Biochemist: The target is an anti-sigma factor antagonist from Phycisphaerales: MAEANSGSLMVQHIGEAHVIEFMETNILDQIVIERIKEQMLGVIEKAGHPKILISFENVKHISSAMLGTLMAVNKAVKAAKGELRLCSIDKNLMEVFKLTRLDKVLKIHKNPQAALDPKFVGG

The starting design is a 93-residue minibinder: DEDIDDIFERAFKDMDKLFNKIIKRNGNLSKKEFEAILPKVFKFISDAVYNGGDFDDDAIDFLKKKVGLSDSDIDDLLELFSDYLREIRERFQ

Predicted starting complex, target first:
């Protein structure tokens, strides 16, 4: 069953995985970013051992503050002994991940089909 | 040891603070416009870090004329990126 949050995120379940999608193309506003952080951390806390997929399909631009938020989320997922995956990062945004070396610390997949393998979604 | 996620989070918060200062000082760019050119800013700074702090003329023209960075802003970004990339390199041997 999909669980939608108002505002900036849509969250749904596929097996044990929580799939998070951004509702905005440009994630630049600090108030929006803080709300996103709270929503993602809330999903992680409720999940126990979270399997989290964040899809960037609708996203063209994010601020440095949002990149920092992704790292806070990654830390929270690791502390909960879960797994964080990202997918659907467009070419221009992927360049930012590579130039900042985020591609070395975050698990990035081409699309949801690649990211949602049987071991991630659960048995 | 400081966790790698904390190193990245701190670095991006420092970058955001510097970028917000630049945007506030430069009345010709909105935050949306600045973030749209951010990949190019990162590329020029990263290339300069690789080249021992040297910028080519195209990079200087872009950073100073189009983005509106001062020499001090460029030095701060270069130092911040250099420290950041060094820490990452040490962790990912």
């Amino acid at each position: 069953m999909a669980e939608a949050n108002s505002g900036s995120l849509m969250v749904q379940h596929i097996g044990e995985a929580h799939v998070i999608e951004f509702m905005e193309t440009n994630i630049l506003d600090q108030i929006v970013i803080e709300r996103i952080k709270e929503q993602m951390l809330g999903v992680i806390e409720k999940a126990g051992h979270p399997k989290i997929l964040i899809s960037f399909e609708n996203v063209k631009h994010i601020s440095s503050a949002m990149l920092g938020t992704l790292m806070a989320v990654n830390k929270a997922v690791k502390a909960a002994k879960g797994e964080l995956r990202l997918c659907s990062i467009d070419k221009n945004l992927m360049e930012v991940f590579k130039l900042t070396r985020l591609d070395k610390v975050l698990k990035i997949h081409k699309n949801p089909q690649a990211a949602l393998d049987p071991k991630f979604v659960g048995g | 040891d400081e966790d790698i996620d904390d190193i990245f989070e701190r670095a991006f918060k420092d970058m955001d603070k510097l970028f917000n200062k630049i945007i506030k000082r430069n009345g010709n760019l909105s935050k949306k416009e600045f973030e749209a050119i951010l990949p190019k800013v990162f590329k020029f700074i990263s290339d300069a870090v690789y080249n021992g702090g040297d910028f080519d003329d195209d990079a200087i023209d872009f950073l100073k004329k189009k983005v509106g960075l001062s020499d001090s802003d460029i030095d701060d970004l270069l130092e911040l990126f250099s420290d950041y990339l060094r820490e990452i390199r040490e962790r990912f041997q």

How does it sit?

Structural biologist: All structures and binding effects here are computed, not measured. The binder's first helix lays Phe8 and Phe12 on a hydrophobic patch around target Leu67, Met71 and Leu102. Its second helix runs from target Leu28 and His61 to Val96 and Leu99, and its fourth meets target Thr100, Arg101, Lys104 and Val105. This is our reference until a step improves on it.

Biochemist: What does D6E/F12Y do in the first helix?

Structural biologist: It is predicted to be severely damaging. Binder Glu6 preserves the salt bridge to target Lys75, while Tyr12 keeps the ring's contacts and adds a hydrogen bond to target Thr100. Burying a hydroxyl may cost more than that bond repays, but neither mutation is isolated.

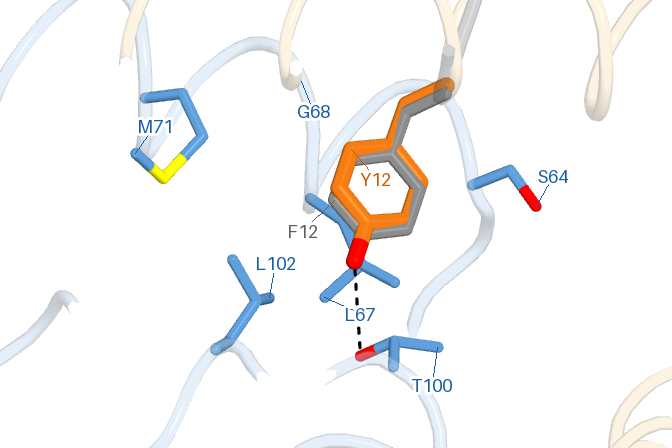
F12Y near target Leu67, Thr100 and Leu102, with the old side chain gray, the new one orange and target residues blue. Only one of the repeated predictions is pictured each time, with dashes for its possible hydrogen bonds; a bond that most other predictions lack is treated as absent in the text.

Biochemist: What about D16L/I88M?

Structural biologist: The prediction is again severely damaging. Originally, binder Asp16 touches target Ser64 and Ala65, and binder Ile88 touches target Arg101. The variant cannot be placed reliably, so there are no new contacts to explain it.

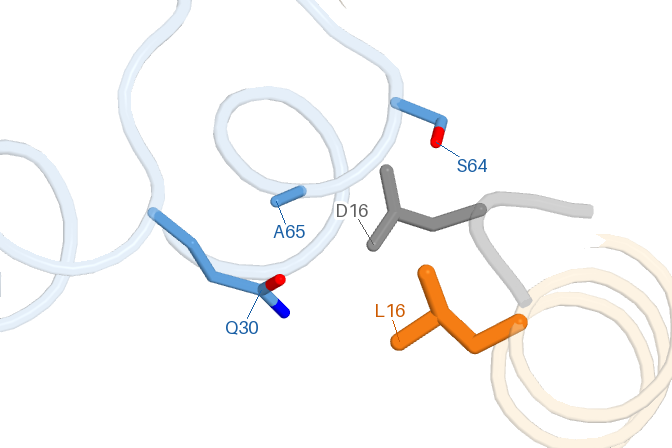
D16L beside target Gln30, Ser64 and Ala65.

Biochemist: And F8H/L38F?

Structural biologist: That pair is predicted to be very damaging. Binder His8 hydrogen-bonds to the backbone of target Thr100 but gives up target Arg101 and Val105, while Phe38 on the second helix reaches target Val96. A smaller, polar ring may cover the hydrophobic patch poorly.

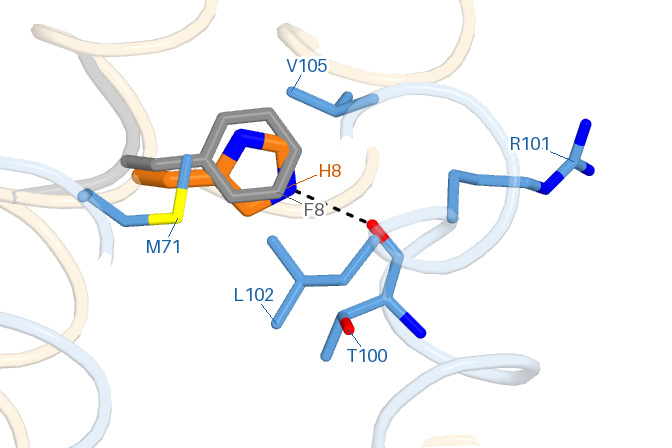
F8H among target Met71, Thr100, Arg101, Leu102 and Val105.

Biochemist: How does L38F/F92A fare?

Structural biologist: It is predicted to be damaging. Here binder Phe38, like the leucine before it, only grazes the target. Shrinking binder Phe92 removes the fourth helix's contact with target Lys104 and Val105, a plausible cost.

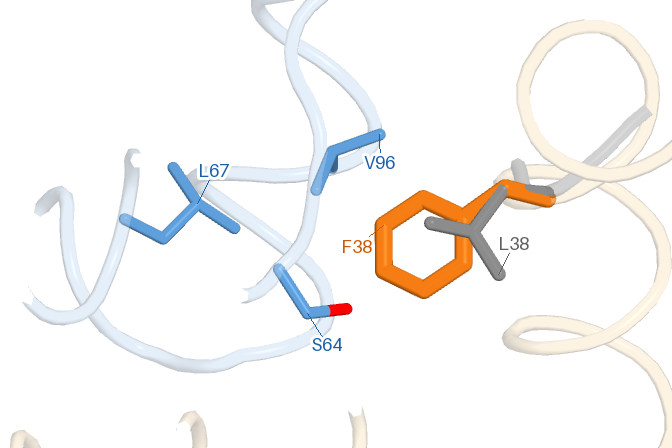
L38F near target Ser64, Leu67 and Val96.

Biochemist: What happens with D16T/K43R?

Structural biologist: This step is predicted to be advantageous and becomes the reference. Where aspartate simply touched, binder Thr16 hydrogen-bonds to target Ser64 and the Ala65 backbone. Binder Lys43 lay against target Leu99, whereas arginine forms a salt bridge with target Glu95. Either polar gain could be responsible.

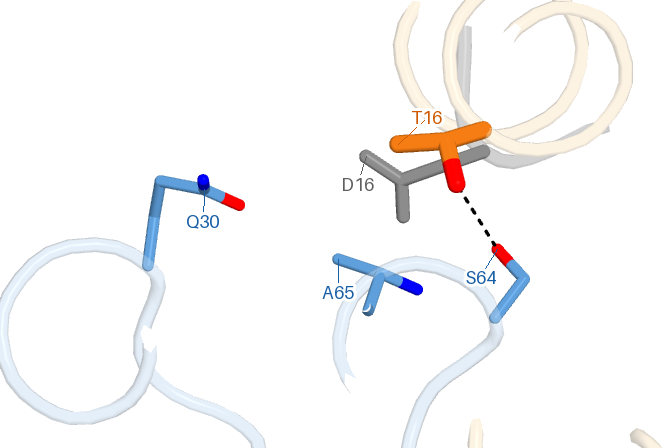
D16T beside target Gln30, Ser64 and Ala65.

Biochemist: And E9I/F42L?

Structural biologist: The pair is predicted to be advantageous, and both mutations carry forward. Binder Glu9 touched only target Ala72; isoleucine also reaches Met71, probably suiting that nonpolar surface better. Binder Leu42 holds on to target Leu99, though it covers less than phenylalanine did.

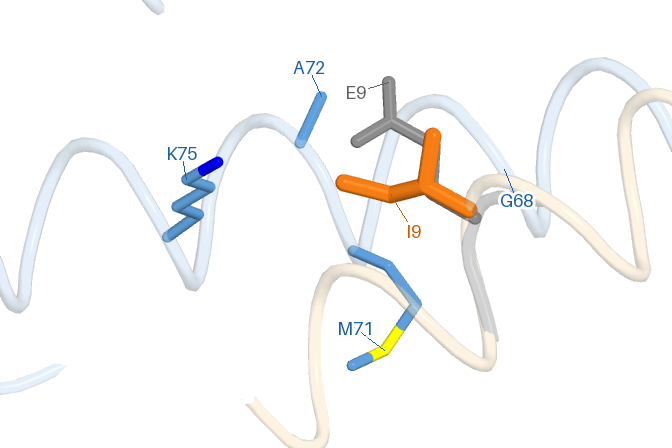
E9I near target Gly68, Met71, Ala72 and Lys75.

Biochemist: What about F55L/D61E?

Structural biologist: It is predicted to be tolerated, with essentially no change, so the reference stays. Binder positions 55, in a loop, and 61, in the third helix, have no lasting target contact before or after.

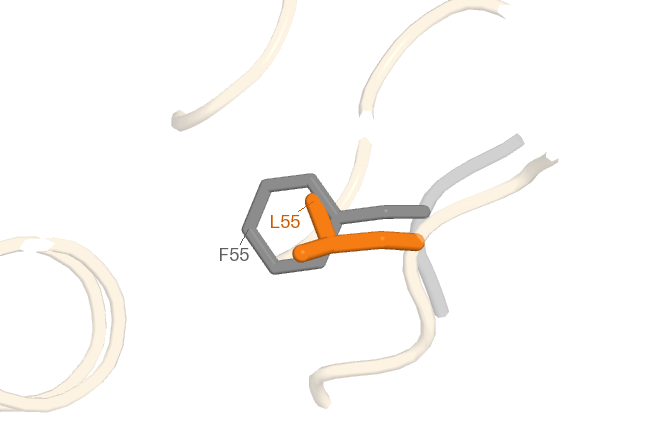
F55L, with no target residue close enough to draw.

Biochemist: How does I4V/R43I do?

Structural biologist: It comes out as severely damaging in the prediction. Binder Ile43 rests against target Glu95 and Leu99 but cannot form the salt bridge, and the shorter binder Val4 scarcely reaches target Val105. The lost charge pairing is a likely contributor.

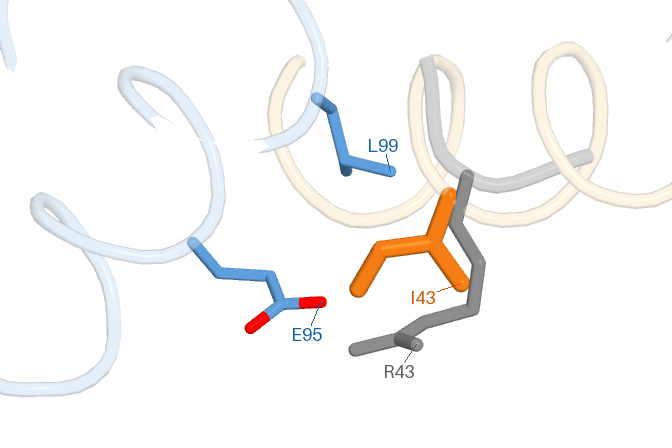
R43I beside target Glu95 and Leu99.

Biochemist: And K32L/A36Q, in the second helix?

Structural biologist: Predicted to be advantageous, this becomes the new reference. Binder Lys32 touched only target Leu28, while leucine adds Asn26 and His61. Binder Gln36 settles against target His61, which alanine only brushed, and binder Glu35 joins it. Fuller coverage of this loop surface probably helps.

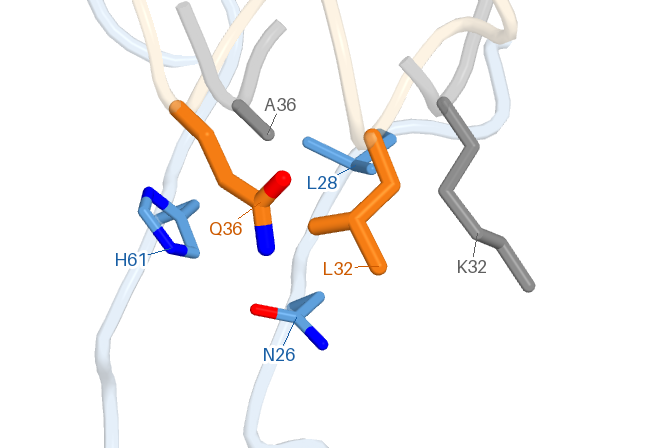
K32L/A36Q near target Asn26, Leu28 and His61.

Biochemist: What does F8Y/T16D do?

Structural biologist: It is predicted to be tolerated, about level with the reference, and is not kept. Binder Tyr8 gains hydrogen bonds to the target backbone at Thr100 and Arg101, while Asp16 loses threonine's bonds to target Ser64 and Ala65. These changes may offset each other.

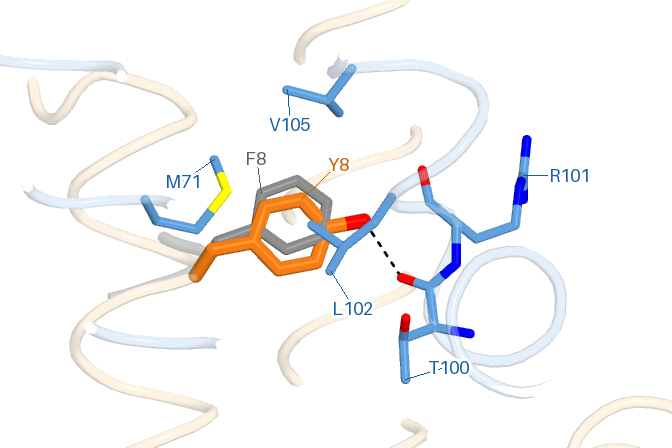
F8Y among target Met71, Thr100, Arg101, Leu102 and Val105.

Biochemist: And F8Y/L63I?

Structural biologist: That combination is predicted to be severely damaging. Binder Tyr8 bonds to the target's Thr100 backbone but loses phenylalanine's contacts with target Arg101 and Val105. Binder position 63 stays off the interface. It might affect helix packing, but the contacts do not explain so large a drop.

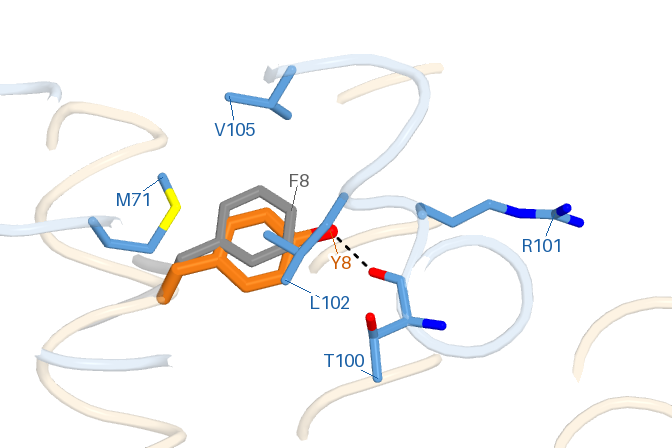
F8Y beside target Met71, Thr100, Arg101, Leu102 and Val105.

Biochemist: What about L42E/Y84K?

Structural biologist: The prediction is very damaging, with no dependable placement of the binder. In the reference, binder Leu42 covers target Val96 and Leu99, and binder Tyr84 leans on target Thr100 and bonds to its backbone. Charges probably suit this largely nonpolar area poorly.

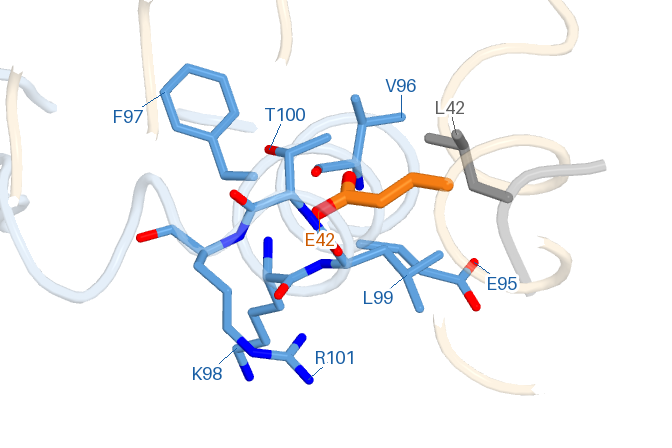
L42E, laid onto the earlier design's pose, near target Glu95, Val96 and Leu99.

Biochemist: How does D5E/E35K fare?

Structural biologist: It is predicted to be damaging. Binder Glu5 retains the hydrogen bond to target Asn74 and the salt bridge to Lys78. However, binder Lys35 loses target His61, and binder Phe12 slips from target Met71; either loss might matter.

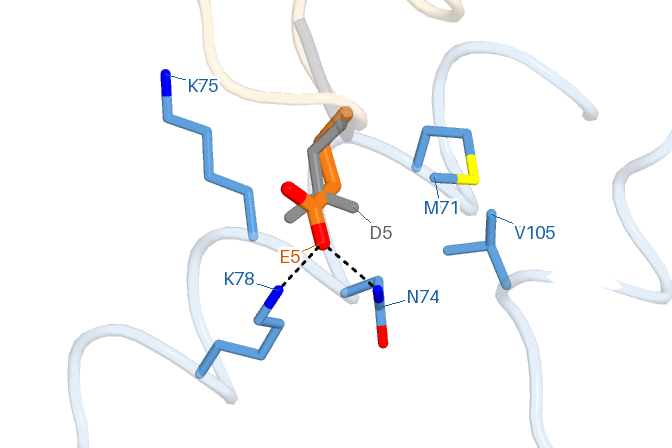
D5E near target Met71, Asn74, Lys75 and Lys78.

Biochemist: And F8M/R89K?

Structural biologist: This step is predicted to be tolerated, without gain, so the reference stands. Flexible, nonpolar Met8 on the binder keeps target Met71, Arg101 and Val105, though not Leu102. Neither side chain at binder position 89 steadily engages the target.

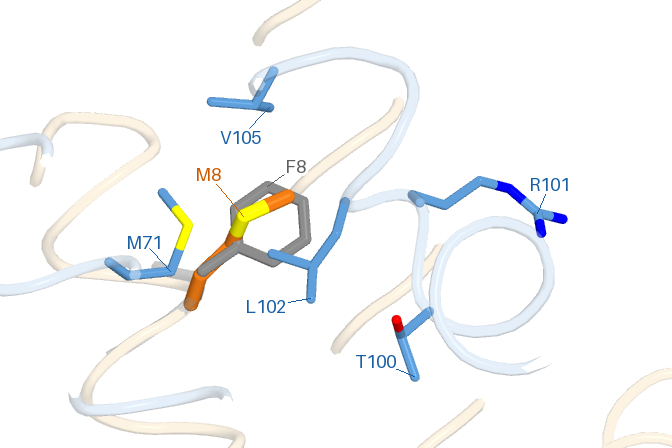
F8M among target Met71, Arg101, Leu102 and Val105.

Biochemist: What happens with F8L/P39W?

Structural biologist: The predicted effect is damaging. Binder Pro39 touched only target Val96, and tryptophan adds Ser64, Leu67 and Thr100, but binder Leu8 lets go of target Arg101 and Leu102. The added bulk may fail to compensate, or may itself be a burden.

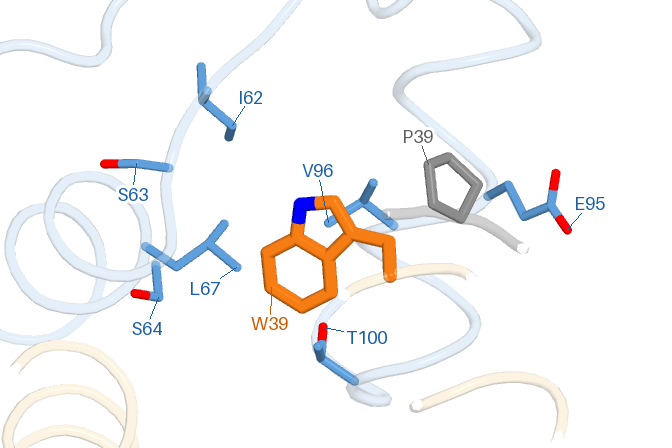
P39W near target Ser64, Leu67, Val96 and Thr100.

Biochemist: And I4D/Q36M?

Structural biologist: It is predicted to be damaging. Binder Asp4 loses isoleucine's faint contacts, while binder Met36 still meets target His61. The cost may be indirect: binder Phe8, Glu35 and Phe92 part from target Arg101, His61 and Lys104, respectively.

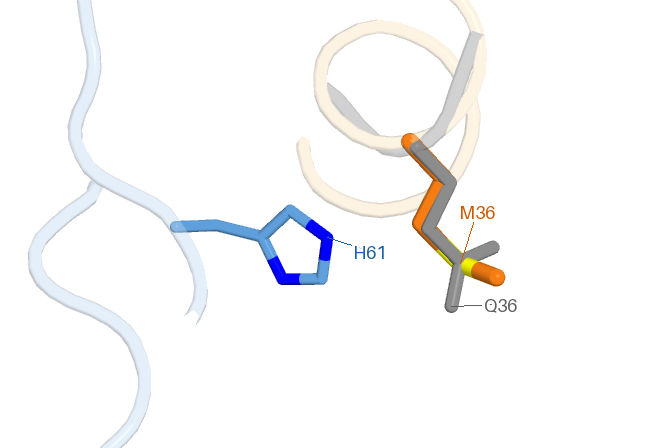
Q36M beside target His61.

Biochemist: Which design is best overall?

Structural biologist: The one carrying E9I/D16T/K32L/A36Q/F42L/K43R, predicted to be far better than the start, with a confidently modelled interface: DEDIDDIFIRAFKDMTKLFNKIIKRNGNLSKLEFEQILPKVLRFISDAVYNGGDFDDDAIDFLKKKVGLSDSDIDDLLELFSDYLREIRERFQ

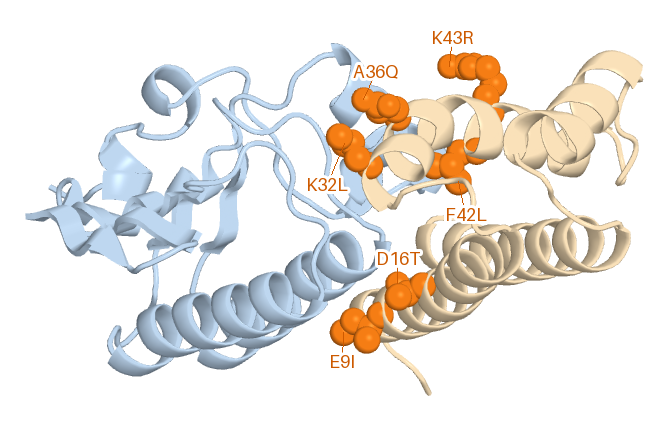
The final complex, with the target pale blue, the binder pale orange and side chains that differ from the start as orange spheres.

Biochemist: So what does this target want from a binder?

Structural biologist: The predictions favor a nonpolar center. Binder Phe8, Ile9 and Phe12 cover the patch around target Met71 and Leu102, with methionine apparently acceptable at position 8. Binder Leu42 meets target Val96 and Leu99, and the binder's aromatic Tyr84 and Phe92 meet target Thr100 and Val105, respectively. Binder Leu32, Glu35 and Gln36 cover the target loops around Leu28 and His61.

Around that center, they favor matched polar partners: binder Asp5 and Asp6 for target Lys78 and Lys75, binder Thr16 for target Ser64, and binder Arg43 for target Glu95.

Because the mutations come in pairs, individual credit is uncertain. Still, the predictions argue against charges at binder positions 42 and 84, a hydroxyl on Phe12, trimming Phe92, or exchanging the Arg43 salt bridge for nonpolar contact. An extra hydrogen bond or a larger side chain does not by itself ensure better predicted binding.